A lone phenylalanine sits in the C-terminal helix of the putative DNA-binding transcriptional regulator AlpA from Promicromonosporaceae, with aliphatic and acidic side chains nearby. This surface was the target for a nanobody (VHH), altered step by step, with each variant compared against the working design, the best found up to that point. All structures and effects on binding described here are a structure prediction model's estimates, presumably reasonable but not measured.

Target sequence: MTVQSIGAQPGRTVPVLLTPEEVADMLRIPVRSLYVQRSAGRPTPPGVKIGRHLRYRLTDVEAWLDEQFGSAA

Starting nanobody: EVQLVESGGGLVQPGGSLRLSCAASGFTVSNDIMSWVRQAPGKGLEWVSYIMGGPDYTNYADSVKGRFTISRDNSKNTLYLQMNSLRAEDTASYYCARFDVLGIAFDVWGQGTLVTVSS

Modelled complex:
């Protein structure tokens, strides 16, 4: 991990990684609710593990929310 | 008590613009995910756009991306939809709605405002 070649290039979109706290704030719910829903197997944005840390791609959160809107409408 | 009231609809020619407003009372729009949903005559509901709380994250249906802009003015507790480059396909009743993430449902609706795009 001594070479960084992505994310600094001009004019490119870099995927945003979010913490569970940041996702909960975007969704306007308490982060505890996000954890409870996830542990209960209920619909939540999909997360990825990076080492021991749970992270979310912004695009995955947006896609998940789009799906929920489509389902509710 | 909790209420959403839309305004700004009307008749407009193709290529024209309209700005819809949604005045909220009984809650603070910046504390919730707010959305615009439309229903074309004889069709089902189609979500159009949403704006998340906190920093203003916005997203749009592919059919309106690049033409419509959702925004809010927190000092007026009001949600907006700027619609540019309107097409006949955009003819619909436009509803402002609050999205309940935990219930996965729109739990507060306005009464709608009709937009007609026609020559």
């Amino acid at each position: 991990m001594t070479v960084q070649s992505i994310g600094a290039q001009p004019g490119r979109t870099v995927p945003v990684l979010l913490t569970p706290e940041e996702v909960a704030d975007m969704l306007r719910i308490p982060v505890r609710s996000l954890y409870v829903q996830r542990s209960a197997g209920r619909p939540t944005p999909p997360g990825v593990k990076i080492g021991r840390h749970l992270r979310y791609r912004l695009t995955d959160v947006e896609a998940w929310l789009d799906e929920q809107f489509g389902s509710a409408a | 008590e909790v209420q959403l009231v839309e305004s700004g609809g009307g008749l407009v020619q193709p290529g024209g613009s309209l700005r819809l407003s949604c005045a909220a009372s009984g809650f603070t729009v910046s504390n919730d995910i707010m959305s615009w949903v439309r229903q074309a005559p004889g069709k089902g509901l189609e979500w159009v756009s949403y704006i998340m709380g906190g920093p203003d994250y916005t997203n749009y249906a592919d059919s309106v991306k690049g033409r419509f802009t959702i925004s809010r003015d927190n000092s007026k507790n009001t949600l907006y939809l700027q619609m540019n480059s309107l097409r006949a396909e955009d003819t619909a009743s436009y509803y402002c709605a609050r999205f309940d993430v935990l219930g996965i449902a729109f739990d507060v609706w306005g009464q709608g405002t009709l937009v007609t795009v026609s020559s």

Residues are numbered sequentially along each chain, not by an antibody scheme. In the starting model, side chains from all three CDRs of the nanobody, together with its framework Trp47, gathered around the target's Phe69.

## Step 1: positions 50 and 104

Tyr50→Ile/Ile104→Thr gave a poorer predicted binder. In CDR2, Tyr50 had packed against the target's Leu65 and Phe69 while hydrogen bonding to Asp66 and the backbone of Glu62. In CDR3, Ile104 had rested on the target's Pro43 and Gln68. The variant could not be placed with confidence. Isoleucine lacks the ring and hydroxyl of tyrosine, and threonine offers less nonpolar surface than isoleucine, so either change may have been responsible.

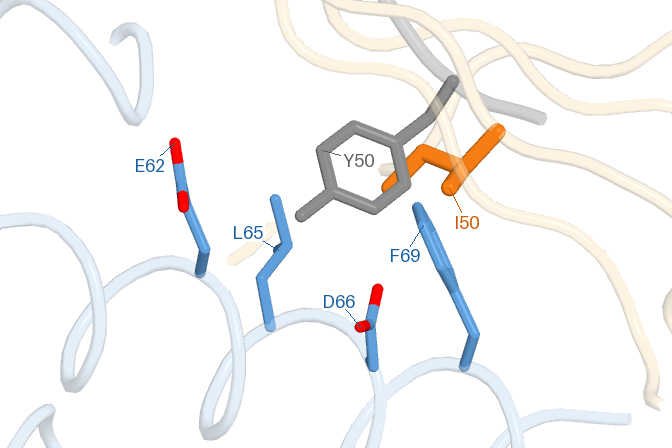
Tyr50→Ile, with the old side chain in gray, the new one in orange, and the target's Glu62, Leu65, Asp66 and Phe69 in blue. The close-ups each come from a single predicted structure, whose polar contacts are dashed; some don't hold up in repeat predictions, and the text doesn't count them.

## Step 2: position 106

With Phe106→Glu in CDR3, the nanobody underperformed in silico. The ring had covered the target's Phe69, Ala72 and Ala73, and no reliable pose emerged without it. These residues offer a carboxylate no charged partner, so glutamate probably gave up hydrophobic packing for nothing in return.

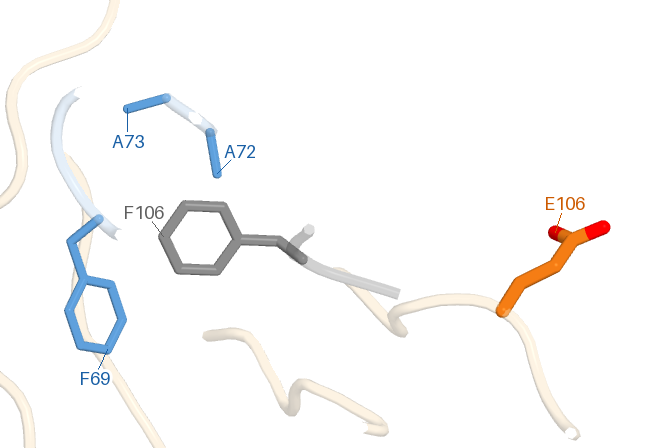
Phe106→Glu, laid onto the earlier design's pose, beside the target's Phe69, Ala72 and Ala73.

## Step 3: positions 32 and 99

Asp32→Trp/Phe99→Leu was predicted to bind more weakly. Asp32 in CDR1 had only grazed the target's Arg28, whereas Phe99 in CDR3 had lain against Leu65, Gln68 and Phe69. The variant's position was uncertain. Losing the well-packed ring seems the likelier cause, although the bulky tryptophan may have contributed.

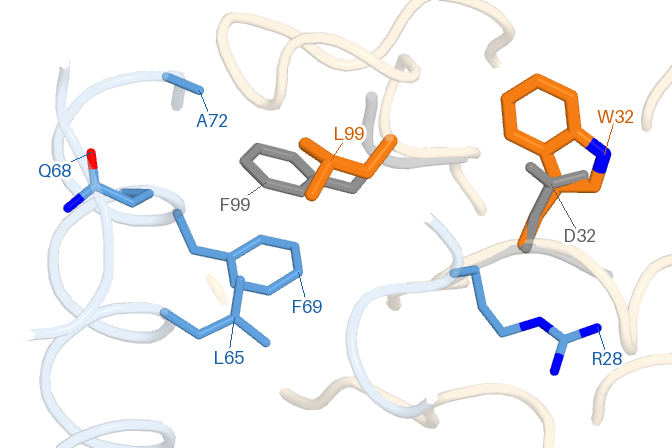
Phe99→Leu and Asp32→Trp, laid onto the earlier design's pose, with the target's Arg28, Leu65, Gln68, Phe69 and Ala72.

## Step 4: positions 31 and 99

The pair Asn31→Phe/Phe99→Arg also underperformed in silico. Asn31 in CDR1 had made only marginal contact with the target's Arg28. Arginine at 99 would bring a charge to the largely nonpolar surface of Leu65 and Phe69, a plausible reason why no dependable complex was found, though its effect cannot be separated from that of Phe31.

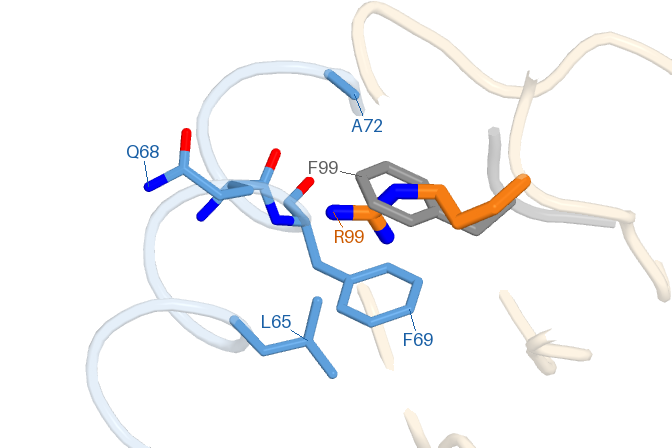
Phe99→Arg, laid onto the earlier design's pose, near the target's Leu65, Gln68, Phe69 and Ala72.

## Step 5: positions 105 and 106

Ala105→Met/Phe106→Ile in CDR3 made the nanobody a poorer predicted binder. Ala105 had just brushed the target's Ala72, and Phe106 had spanned Phe69, Ala72 and Ala73. Again the pose was unresolved. Together with step 2, this suggested that position 106 needs a broad, flat ring and that hydrophobicity alone falls short, though methionine might also have interfered.

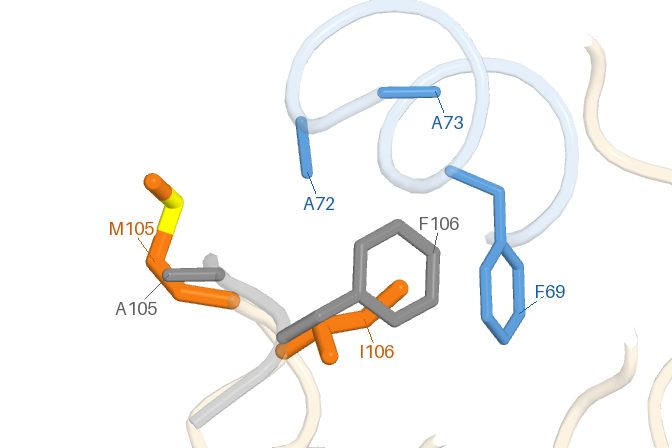
Phe106→Ile and Ala105→Met, laid onto the earlier design's pose, with the target's Phe69, Ala72 and Ala73.

## Step 6: positions 33 and 105

After Ile33→Trp/Ala105→Ile, the design was predicted to bind more weakly. Ile33 in CDR1 had nestled among the target's Leu27, Leu65 and Phe69, where an indole may be too large. Isoleucine also added bulk at 105, beside the target's Ala72. With no trustworthy pose, crowding at either site remained conjecture.

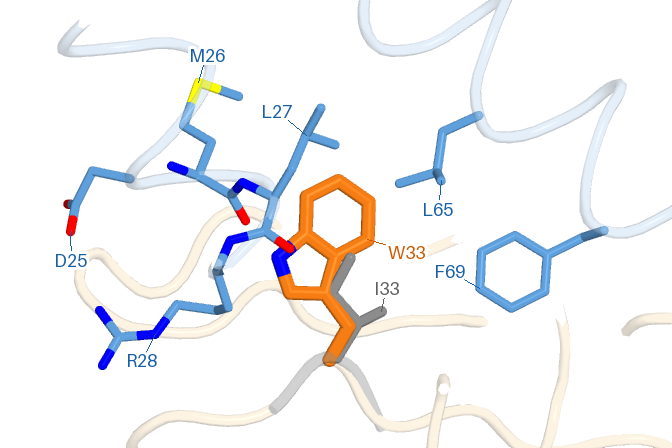
Ile33→Trp, laid onto the earlier design's pose, among the target's Asp25, Met26, Leu27, Arg28, Leu65 and Phe69.

## Step 7: position 99

Phe99→Met, made alone, underperformed in silico. The packing on the target's Leu65, Gln68 and Phe69 gave way to an uncertain placement. Methionine is nonpolar and fairly large, but flexible. The results with leucine, arginine and methionine were all consistent with a need for a rigid aromatic face here.

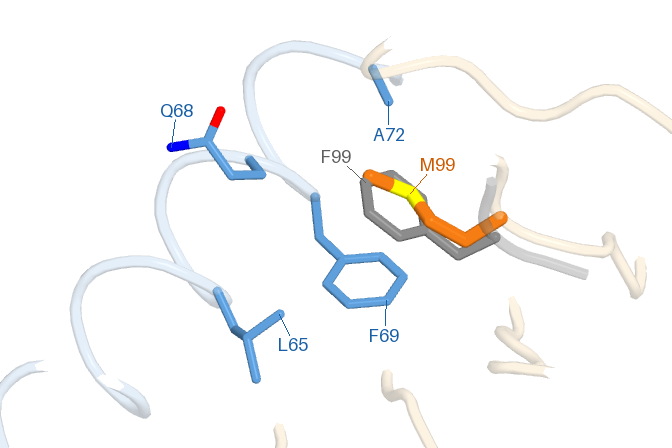
Phe99→Met beside the target's Leu65, Gln68, Phe69 and Ala72.

## Step 8: positions 35 and 105

Ser35→Leu/Ala105→Ser was a far better predicted binder and became the working design. Leu35 in CDR1 met the target's Phe69, as serine had, while Ser105 remained at the fringe of Ala72. Elsewhere, the nanobody's Trp47 gained a hydrogen bond to Asp66 and its Tyr57 reached Leu58. Its Ile33 lost contact with Leu65 and Phe69, and its Leu45 with Ala73.

Replacing a small hydroxyl side chain with leucine plausibly completed the hydrophobic enclosure of the target's ring. Neither change was tested alone, however, so that credit is tentative.

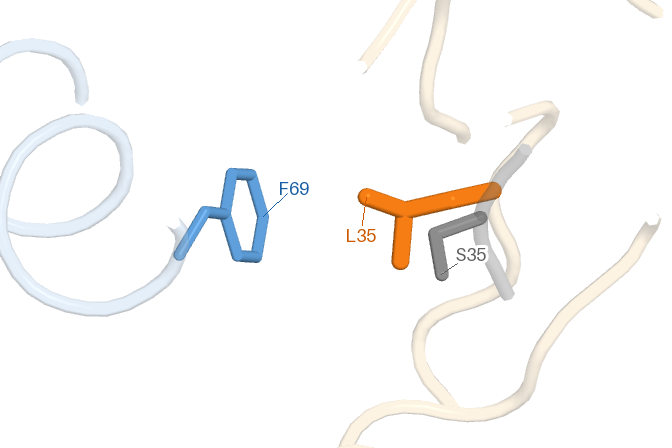
Ser35→Leu next to the target's Phe69.

## Step 9: position 53

With Gly53→Pro in CDR2, the nanobody was predicted to bind much more weakly. The glycine had formed a backbone-to-backbone hydrogen bond with the target's Met26; proline instead leaned on Arg28. The nanobody also lost the bonds from Ser30 to Arg28 and from Trp47 to Asp66, and Ile33 shifted from Leu27 to Phe69. Restored contacts, including Tyr50 with the target's Asp66, did not compensate. Proline, rigid and without an amide hydrogen, seemed unable to preserve the close approach of the two backbones.

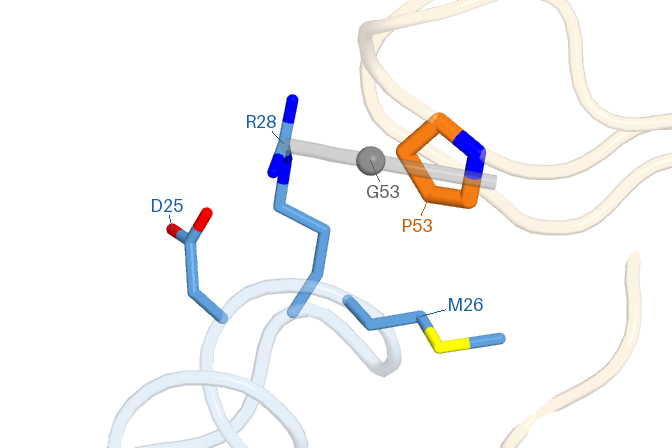
Gly53→Pro near the target's Asp25, Met26 and Arg28.

## Step 10: position 53

Gly53→Trp underperformed by a wide margin in silico. The indole packed on the target's Met26, but the backbone hydrogen bond disappeared. The nanobody's Tyr50 also left Leu65, while its Ile33 regained Phe69. Added nonpolar contact was apparently no substitute for the main-chain pairing.

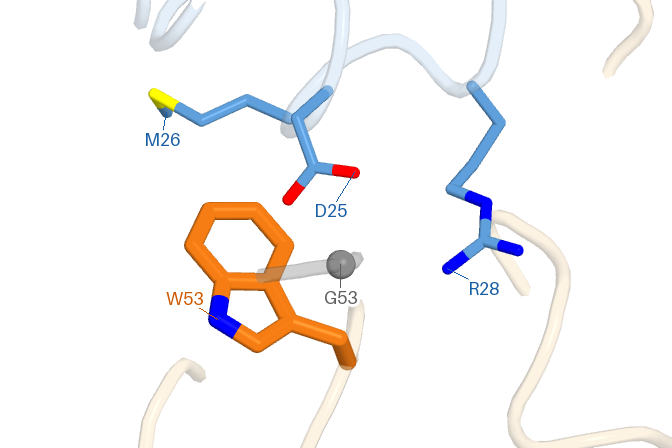
Gly53→Trp with the target's Asp25, Met26 and Arg28.

## Step 11: position 53

Gly53→Ser gave a much poorer predicted binder. Serine touched the target's Arg28, and the bond to Met26 was again absent. The nanobody's Asn31 took over from Ser30 in bonding to Arg28, and its Tyr57 lost Met26. Relief of a like-charge approach between the nanobody's Arg72 and the target's Arg28 did not rescue it. Since even so small a side chain was costly, the position probably depends on glycine's minimal size or conformational freedom.

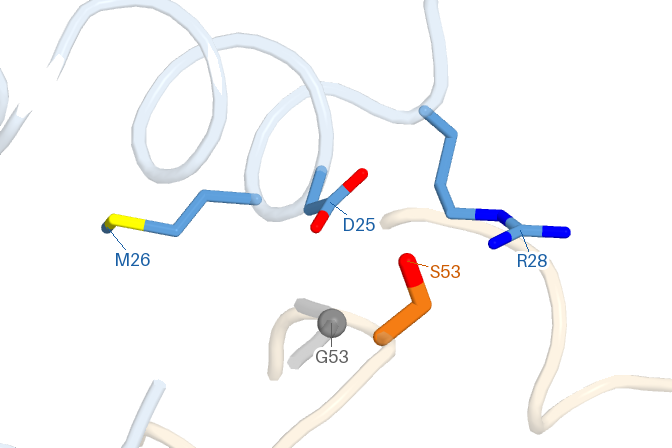
Gly53→Ser alongside the target's Asp25, Met26 and Arg28.

## Step 12: position 32

Asp32→Phe outperformed the working design in silico and was carried forward. Both old and new side chains made only glancing contact with the target's Arg28, so the contacts did not explain the gain. An effect on the shape of CDR1 is possible.

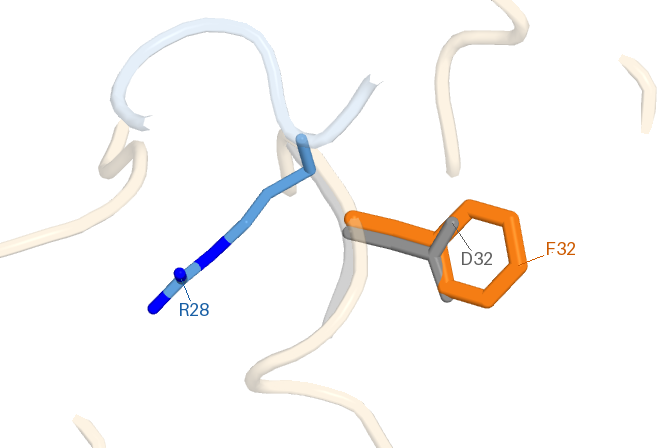
Asp32→Phe near the target's Arg28.

## Step 13: position 55

Pro55→Tyr in CDR2 left predicted binding about unchanged and was not kept. Neither residue engaged the target consistently. The nanobody's Asn31 gained a hydrogen bond to the target's Arg28, without evident benefit.

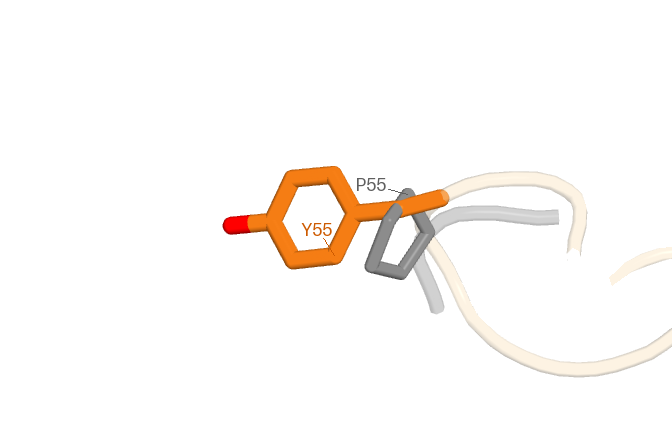
Pro55→Tyr, with no target residue close enough to be drawn.

## Step 14: positions 50 and 56

Tyr50→Thr/Asp56→Glu in CDR2 was predicted to bind far more weakly. In the working design, Tyr50 lay on the target's Leu65 and Phe69, while Asp56 had no lasting contact. The variant could not be reliably positioned. As in step 1, a short branched side chain had replaced the ring, making lost packing at 50 the more probable explanation, though not an isolated one.

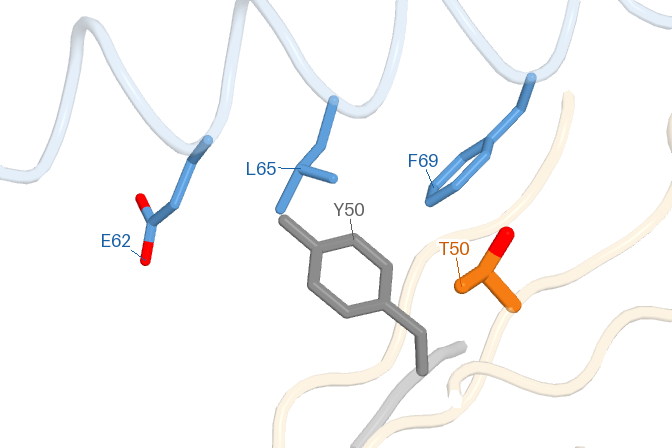
Tyr50→Thr with the target's Glu62, Leu65 and Phe69.

## Step 15: positions 52 and 55

Met52→Leu/Pro55→Tyr was a better predicted binder and became the working design. Leu52 in CDR2 kept methionine's contacts with the target's Met26 and Leu65. Tyr55 now packed on Val14, Pro15 and Met26 and hydrogen bonded to Glu22, using both its nonpolar ring and its polar tip. The nanobody's Tyr57 also reached Val14, while Ile33 and Leu45 returned to Phe69 and Ala73, respectively.

Tyr55 alone had been neutral in step 13, so leucine may have settled the loop where the tyrosine could reach the target. Leu52 was not tested alone and might also have helped directly.

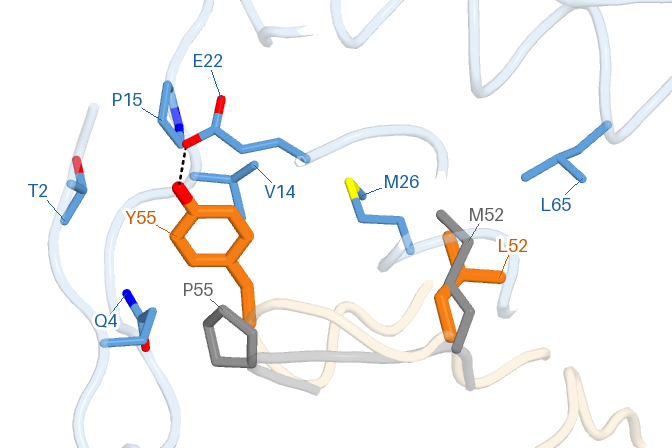
Pro55→Tyr and Met52→Leu, with the old binder laid onto the new pose, near target residues including Val14, Pro15, Glu22, Met26 and Leu65.

## Step 16: positions 50 and 57

Tyr50→Trp/Tyr57→His in CDR2 underperformed in silico. Trp50 kept the target's Leu65 and Phe69, added Glu62 and hydrogen bonded to Asp66. His57 retained tyrosine's contacts with Val14, Leu58 and Glu62, including the hydrogen bond, but lost Met26. Meanwhile, the nanobody's Trp47 lost its bond to Asp66, Leu52 left Leu65, and Tyr55 traded Pro15 for Asp25. The larger ring may have displaced its neighbours, or the smaller one may have covered too little nonpolar surface. The pair was not adopted.

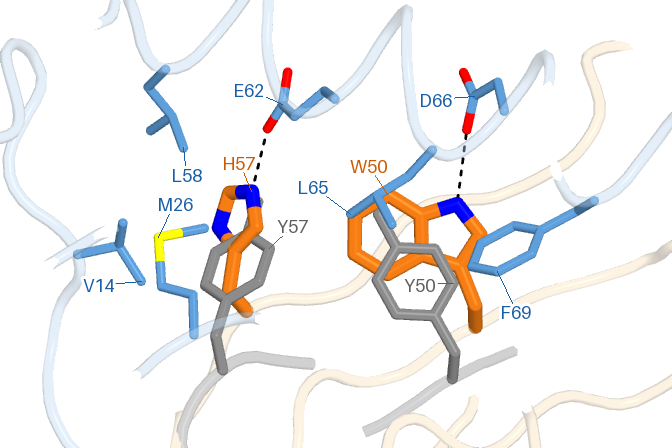
Tyr57→His and Tyr50→Trp with the target's Val14, Met26, Leu58, Glu62, Leu65, Asp66 and Phe69.

## The resulting design

The best design was that of step 15, carrying Asp32→Phe/Ser35→Leu/Met52→Leu/Pro55→Tyr/Ala105→Ser. It was predicted to bind far more tightly than the starting nanobody, with a confidently modelled interface.

Final nanobody: EVQLVESGGGLVQPGGSLRLSCAASGFTVSNFIMLWVRQAPGKGLEWVSYILGGYDYTNYADSVKGRFTISRDNSKNTLYLQMNSLRAEDTASYYCARFDVLGISFDVWGQGTLVTVSS

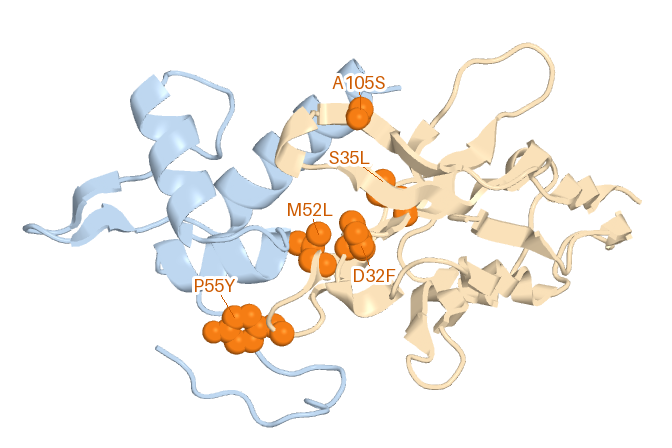
The final complex, with the target in pale blue, the nanobody in pale orange, and side chains that differ from the start as orange spheres.

## What the target favors

The predictions favored a hydrophobic enclosure for the target's Phe69, built from aromatic rings at nanobody positions 47, 50, 99 and 106 and aliphatic side chains at 33 and 35. Val101, Leu102 and Ile104 of CDR3 extended this packing toward the target's Leu27, Ile29 and Trp64.

Around the target's Met26, the models favored glycine at 53 for the backbone hydrogen bond, with leucine at 52 and tyrosines at 55 and 57. The target's Glu22, Glu62 and Asp66 were met by the polar groups of Tyr55, Tyr57 and Trp47, respectively. Phenylalanine was preferred to aspartate at 32, for reasons that remained unclear.

The predictions argued against any side chain at 53, and against charged or nonaromatic replacements for the rings around Phe69. Tryptophan at 33 or 50 and bulky residues at 105 also appeared only in poorer predicted binders, although always alongside another change.